Nanobody variants against an S4 domain protein from Negativicutes

The nanobody covers a surface built from strands, a helix and adjoining loops on its target, an RNA-binding S4 domain-containing protein from Negativicutes. All structures and effects are computed rather than measured, with each outcome resting on how a predicted interface is rated.

Target sequence: MEKIKIGIKTDFITFSNLMKFAGVLQTGGQAIELIEAGLVTLNQQPITEKRKKVYPGDIVVIKGQYEIIVETEE

Starting binder sequence: EVQLVESGGGLVQPGRSLTLSCAASGFTVSDYRMGWYRQAPGKQRELVAAIDDERWLYADSVKGRFTISRDNAKNSIYLQMNSLRPEDTALYYCAAISLSTLTSYWGQGTQVTVSS

In silico complex, binder last:
């Protein structure tokens, strides 16, 4: 499982945009597929919507692929 | 015509630094998610760092040692590589991705070799 760190200048990034920026998804529909398959968590809790807000300090896990740590860019 | 041209690779000793450059033509770097990837012999290509207007990404293995930057006036991106290790030896590629269409463009790569 690959670990990556992402810094954002904004207050948050949506789950779907996080996936696109990290190079995981090509479309927002793919984000829904991951959610419905139960493959993604935010801070060890299931993600239930593609526009779920992800904040600095959050950890998003895609089972068997990525651990993404979101940080504030300074 | 879209082009990405990497430069700055070479042979260096462990612990030294290199700066990679990527000059873009045919598009504006500020409109794209720009990134550096690397491929070592016998391994899959991996994402090293990426940047757009609002965010950055680093592989955990390089965070704190490598810094991606963008110079919009020169239509270029850079990768400052400090504290180089033999494990950083790879062919380094510059890439641009449109986040709206997910269209990608790739350079030819520049070799970085870290060896005693």
């Amino acid at each position: 499982m690959e670990k990556i760190k992402i810094g954002i200048k904004t207050d948050f990034i949506t789950f779907s945009n996080l996936m696109k920026f990290a190079g995981v998804l090509q479309t927002g529909g793919q984000a829904i597929e991951l959610i419905e398959a139960g493959l993604v968590t935010l801070n060890q809790q299931p993600i239930t919507e593609k526009r779920k807000k992800v904040y600095p300090g959050d950890i998003v896990v895609i089972k068997g692929q990525y651990e993404i740590i979101v940080e504030t860019e300074e | 015509e879209v082009q990405l041209v990497e430069s700055g690779g070479g042979l260096v000793q462990p612990g030294r630094s290199l700066t990679l450059s990527c000059a873009a033509s045919g598009f504006t770097v500020s409109d794209y998610r720009m990134g550096w990837y690397r491929q070592a012999p016998g391994k899959q290509r991996e994402l090293v760092a990426a940047i757009d207007d609002e965010r950055w990404l680093y592989a955990d293995s390089v965070k704190g040692r490598f810094t991606i930057s963008r110079d919009n006036a020169k239509n270029s991106i850079y990768l400052q590589m400090n504290s180089l290790r033999p494990e950083d030896t790879a062919l380094y590629y510059c890439a641009a991705i449109s986040l709206s269409t997910l269209t990608s463009y790739w350079g030819q790569g520049t070799q970085v070799t870290v060896s005693s």

Residues are numbered sequentially along each chain, not by an antibody scheme. The binder's CDR2 and the adjoining framework form backbone hydrogen bonds along the target from Lys3 to Lys9. All three CDRs meet Phe21 on the target helix, and CDR3 also reaches the target's loop residue Gln26.

The first variant, Leu102Phe, changes the CDR3 leucine that rests against target Gln26. Predicted affinity decreases relative to the starting design. No reliable bound arrangement emerges, so it is only an inference that a rigid aromatic ring suits this polar loop poorly.

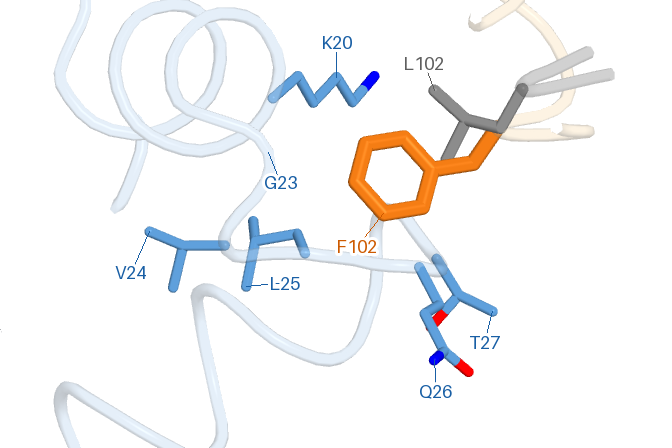
Leu102Phe near target Lys20, Leu25 and Gln26, with the old side chain in gray, the new one in orange and target residues in blue. In every panel, a dashed line is a polar contact in that particular model; a bond that most other predictions lack is treated as absent in the text.

Arg33Val replaces a CDR1 arginine that lies against target Phe21 and hydrogen-bonds to its backbone. With this edit, predicted association deteriorates sharply, and the binder's placement becomes uncertain. Valine is short and its side chain cannot donate a hydrogen bond, so it probably fills neither role.

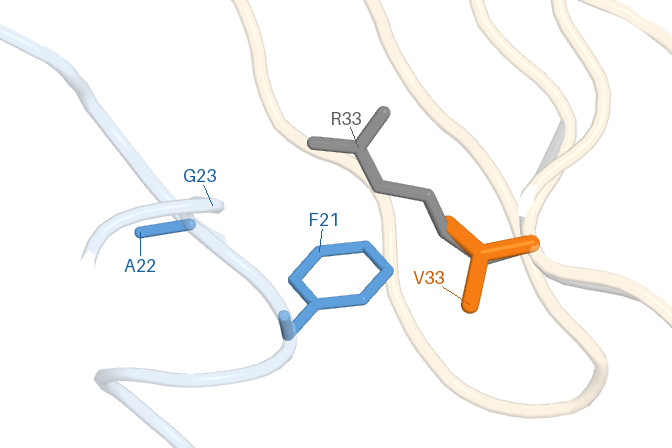
Arg33Val overlaid on the earlier pose, beside target Phe21, Ala22 and Gly23.

Leu57Phe enlarges a CDR2 side chain seated among target Ile4, Ile6, Phe21 and Ala22. Modeling suggests much looser binding than for the starting design and yields no dependable complex. The hydrophobic hollow between strand and helix may not accommodate the shape of a ring.

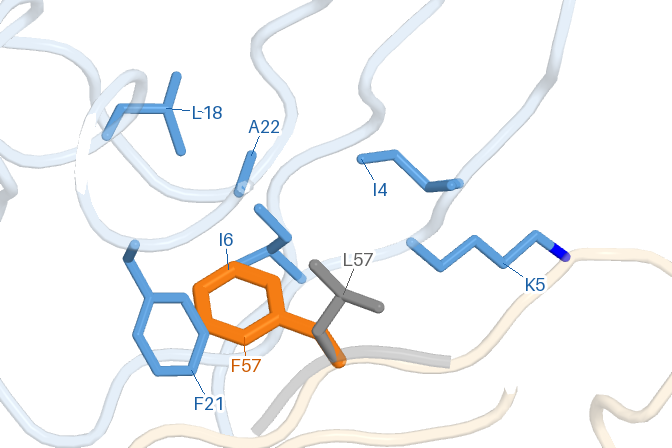
Leu57Phe overlaid on the earlier pose, among target Ile4, Ile6, Phe21 and Ala22.

Trp56Phe alters the CDR2 residue that spans target Lys5, Ile6, Gly7, Glu71 and Glu73 and pairs its backbone with that of Gly7. Predicted affinity falls steeply, and the new contacts cannot be assigned. A single ring probably covers too little of this broad strand surface.

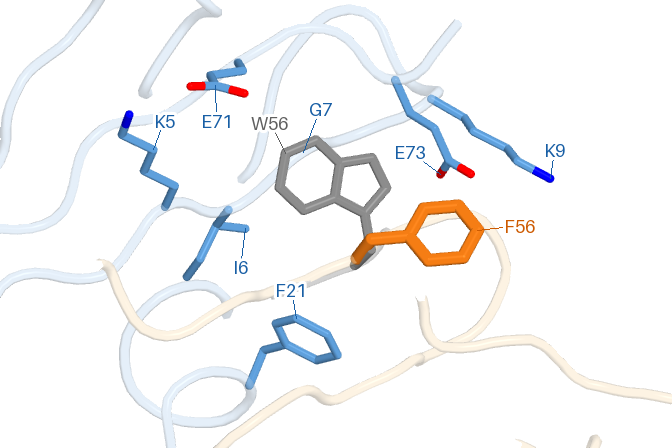
Trp56Phe overlaid on the earlier pose, with target Lys5, Gly7, Glu71 and Glu73.

Leu102Gln puts an amide in place of the CDR3 leucine touching target Gln26. With this edit, predicted association improves greatly, and the variant becomes the best design so far. Gln102 still lies against Gln26, while the backbone of binder Asp53 gains a hydrogen bond to target Lys9. A flexible polar side chain plausibly matches the polar loop better than leucine does. Subsequent variants carry Gln102.

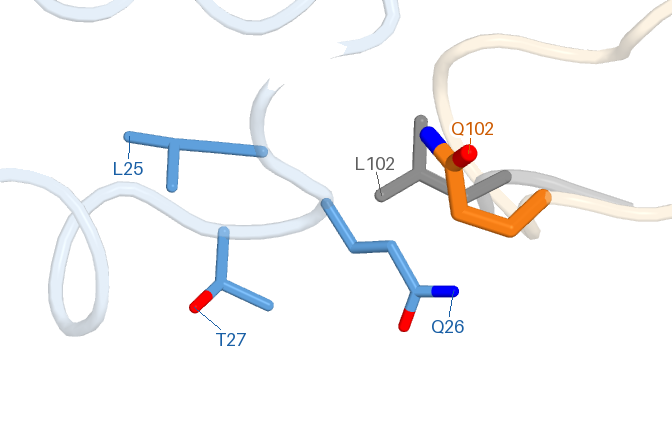
Leu102Gln beside target Leu25, Gln26 and Thr27.

Trp56Ile substitutes a branched aliphatic group for the indole lying across target Lys5 to Gly7, Glu71 and Glu73. Modeling suggests that binding loosens greatly versus the best design so far. The binder has no clear placement, and hydrophobic character alone appears unable to replace a wide, flat ring system.

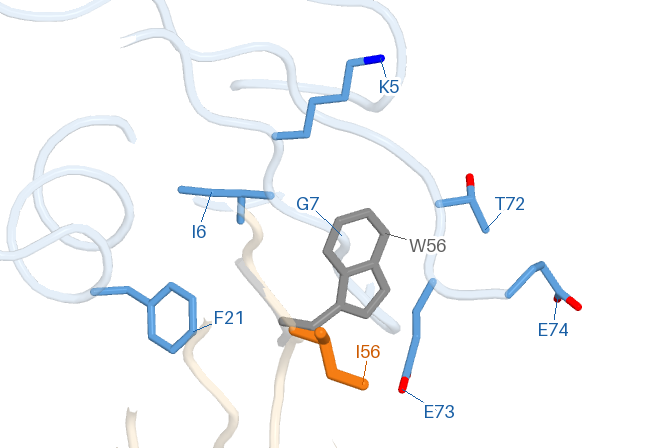
Trp56Ile overlaid on the earlier pose, with target Lys5, Ile6, Gly7 and Glu73.

Leu99Trp enlarges a CDR3 residue in contact with target Phe21. Predicted affinity drops far below that of the best design so far. The complex is too uncertain to interpret, although an indole may crowd the place where the CDRs converge.

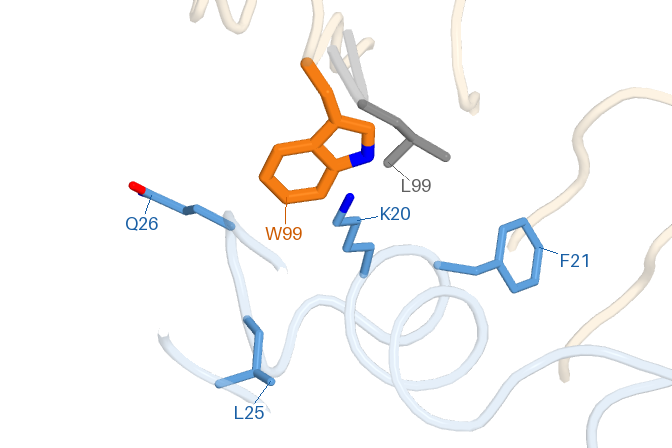
Leu99Trp overlaid on the earlier pose, near target Lys20, Phe21 and Gln26.

Gln102Tyr exchanges the glutamine next to target Gln26 for a phenol ring. With this edit, predicted association deteriorates markedly. Tyr102 touches target Lys20, Gln26 and Thr27, but binder Leu99 loses its contact with target Phe21. The ring may gain its wider reach by shifting CDR3 away from a more valuable hydrophobic contact.

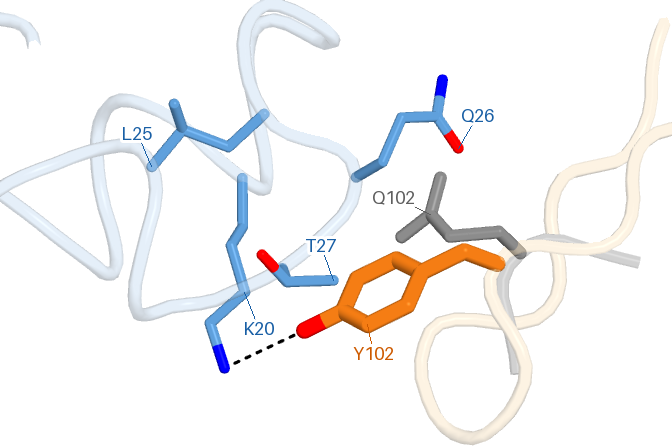
Gln102Tyr with target Lys20, Gln26 and Thr27.

Trp56Thr places a small polar residue where tryptophan covers the target strands around Gly7 and Glu71. Modeling suggests far looser binding and leaves the docking unresolved. Threonine generally suits strands, but that preference probably cannot offset the lost side-chain surface.

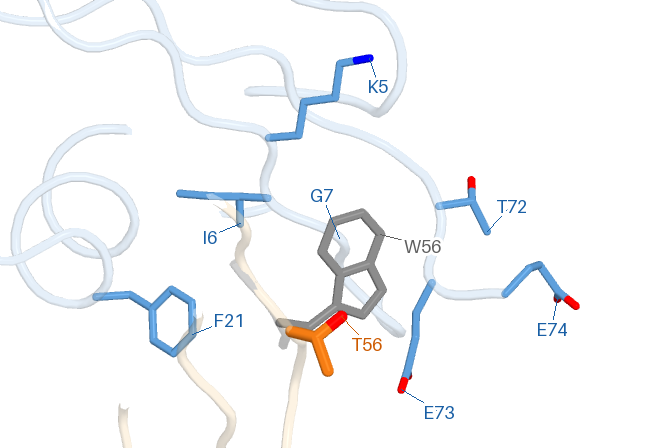
Trp56Thr overlaid on the earlier pose, with target Lys5, Gly7 and Glu73.

Trp56Ala trims the same tryptophan, which reaches from target Lys5 across to Glu73, to a methyl group. Predicted affinity decreases sharply, with no trustworthy bound structure. Alanine could in principle keep the backbone bond to target Gly7, which suggests that the indole itself matters.

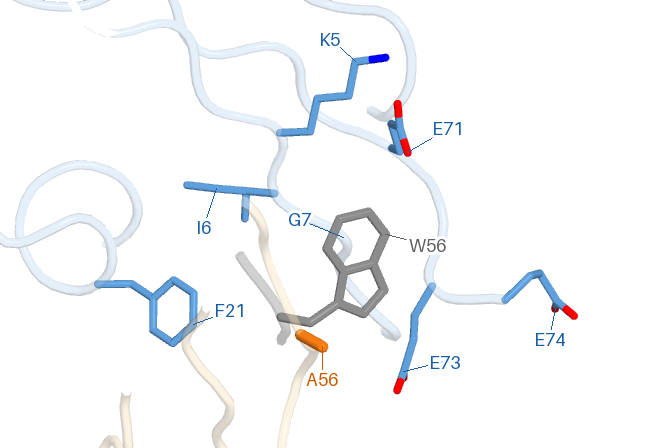
Trp56Ala overlaid on the earlier pose, with target Lys5, Gly7, Glu71 and Glu73.

Ala59Asp adds a negative charge at a CDR2 position that only grazes target Lys3 and Ile4. With this edit, predicted association deteriorates greatly, and no convincing complex forms. Despite the nearby lysine, a carboxylate may be costly beside hydrophobic Ile4 or may disturb the neighboring backbone pairing.

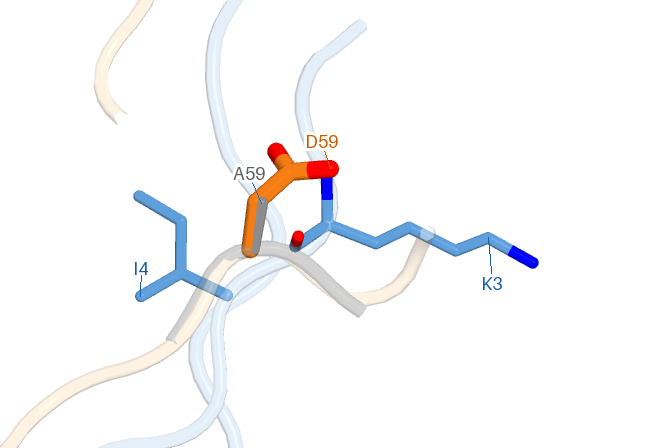
Ala59Asp overlaid on the earlier pose, beside target Lys3 and Ile4.

Leu99Phe makes the CDR3 contact with target Phe21 aromatic. Modeling suggests much weaker binding than for the best design so far, and the geometry is unreliable. As with tryptophan, the likely difficulty is fitting a ring into a space suited to leucine.

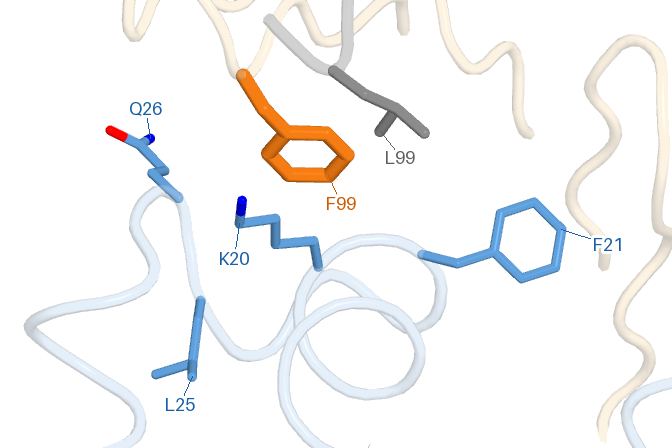
Leu99Phe near target Lys20, Phe21 and Gln26.

Leu57Gly removes the side chain nestled among target Ile4, Ile6, Phe21 and Ala22. Predicted affinity decreases. Gly57 merely brushes the target, while binder Leu47 and Ala50 pick up contacts with target Ile4 and Phe21, respectively. Binder Trp56 loses target Lys5, and binder Leu99 loses Phe21. The interface seems to resettle around the vacancy, compensating only in part.

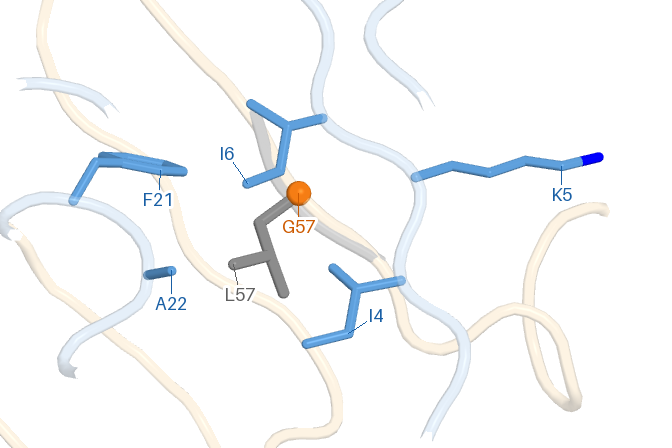
Leu57Gly among target Ile4, Ile6, Phe21 and Ala22.

Arg55Tyr replaces a CDR2 arginine lying against target Ile8 and Phe21. With this edit, predicted association worsens substantially, and the binder cannot be placed with confidence. A stiff ring may be unable to follow the path that arginine takes along these hydrophobic residues.

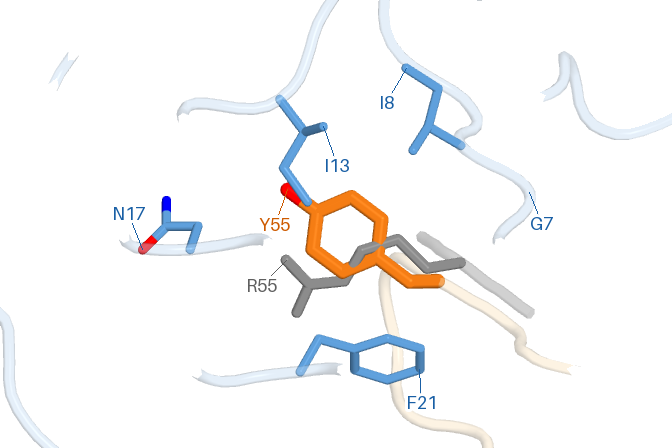
Arg55Tyr with target Ile8, Ile13, Asn17 and Phe21.

Tyr58Lys changes a CDR2 residue whose backbone pairs with that of target Lys5. The modeled complex suggests far looser binding. The backbone bond survives, but binder Trp56 loses contact with target Glu71. Tyrosine may help to position the tryptophan, and a positive charge near Lys5 may also be unfavorable.

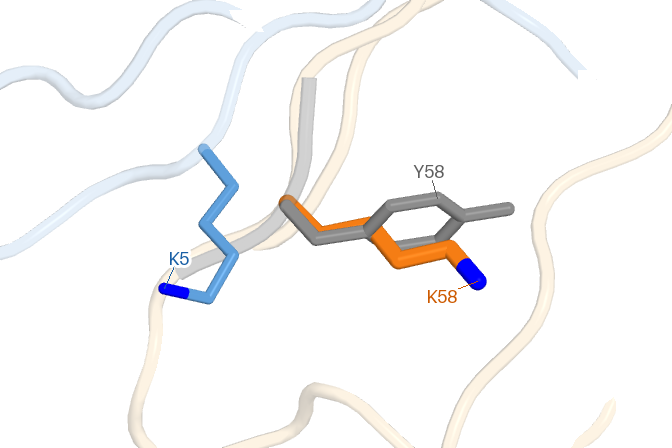
Tyr58Lys beside target Lys5.

Asp31Gly removes an acidic CDR1 side chain that has no consistent contact with the target. Predicted affinity increases, making this the best design so far, and Gly31 is carried forward with Gln102. Glycine makes no lasting contact either, so the contacts do not explain the gain. An effect on CDR1 conformation is one possibility.

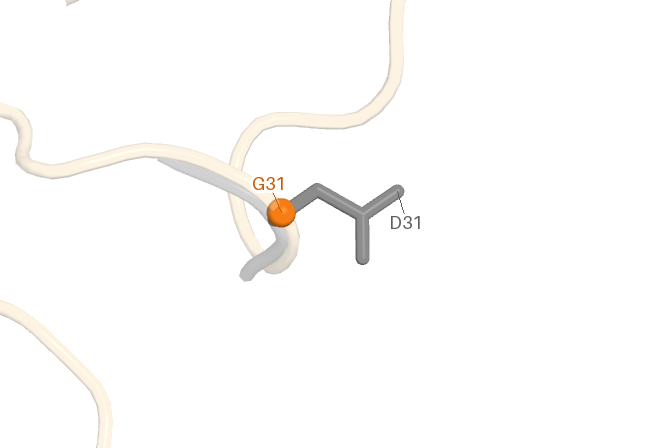
Asp31Gly, with no target residue close enough to be drawn.

Leu57Ile moves the branch point of the side chain that sits against target Ile4, Ile6, Phe21 and Ala22. With this edit, predicted association deteriorates sharply, leaving no well-defined complex. Size and hydrophobicity are essentially unchanged, so the hollow appears to select for leucine's shape.

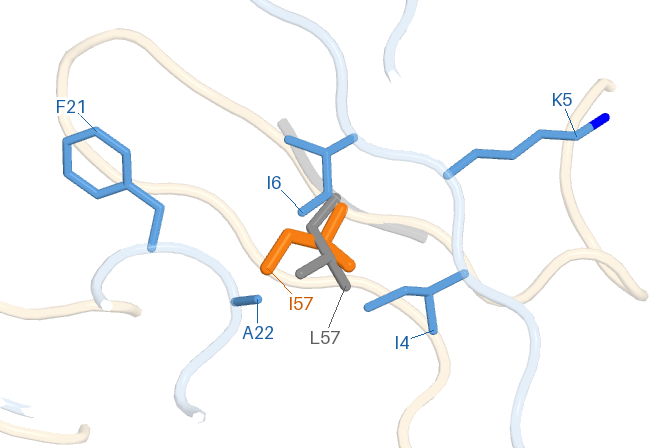
Leu57Ile among target Ile4, Ile6, Phe21 and Ala22.

Arg55Lys keeps the positive charge of an arginine that, in this design, touches target Ile8, Ile13 and Phe21. The modeled complex suggests much looser binding than for the best design so far. Lysine touches the same residues, so the contacts leave the loss unexplained. The flat guanidinium group may supply something that charge and flexibility alone do not.

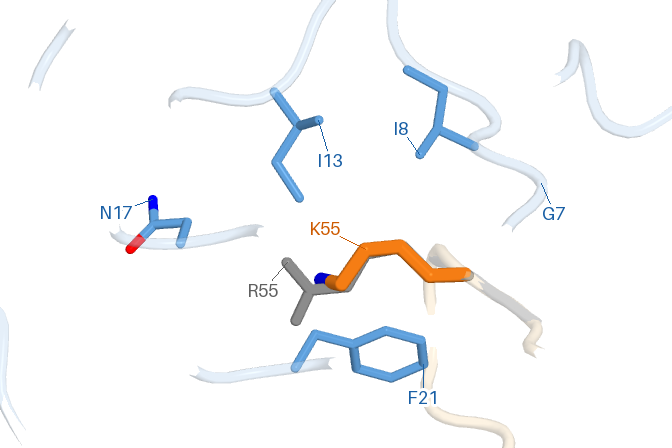
Arg55Lys with target Ile8, Ile13, Asn17 and Phe21.

The best design overall is Asp31Gly/Leu102Gln. It is predicted to bind far better than the starting design, with moderate confidence in the modeled interface. In this complex, binder Gln102 both rests against target Gln26 and hydrogen-bonds to its backbone.

Final binder sequence: EVQLVESGGGLVQPGRSLTLSCAASGFTVSGYRMGWYRQAPGKQRELVAAIDDERWLYADSVKGRFTISRDNAKNSIYLQMNSLRPEDTALYYCAAISLSTQTSYWGQGTQVTVSS

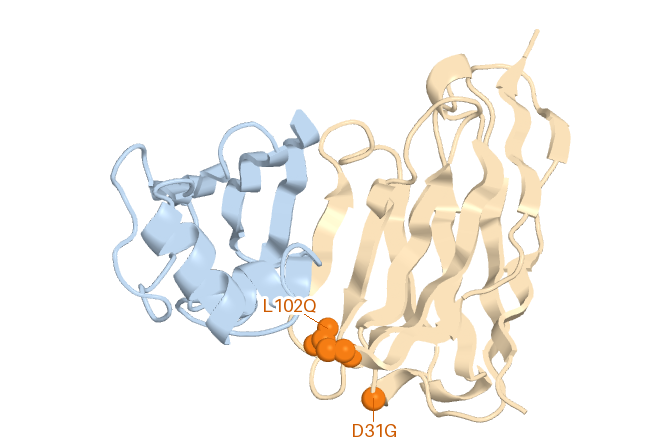
The whole final complex, with the target in pale blue, the binder in pale orange and the Asp31Gly/Leu102Gln positions as orange spheres.

Against this target, the predictions favor a binder that pairs its backbone with target Lys3, Lys5, Gly7 and Lys9 and surrounds target Phe21 with closely fitted side chains. Along the strands, they call for a broad indole at binder position 56, leucine at 57 for the hydrophobic hollow, tyrosine over lysine at 58 and alanine over aspartate at 59. Binder Asp60 adds a salt bridge to target Lys5, although no variant tests it. Around Phe21, they favor arginine at binder position 33 to reach the target backbone, arginine at 55 and leucine at 99. At the periphery, a flexible amide is preferred at 102, facing target Gln26, and glycine is preferred to aspartate at 31.

The predictions argue against shrinking binder Trp56 and against aromatic rings at binder positions 55, 57, 99 and 102, even where a ring touches more of the target. They also disfavor seemingly conservative exchanges at the center of the interface, such as Leu57Ile and Arg55Lys, where preserving hydrophobicity or charge appears insufficient without the matching shape.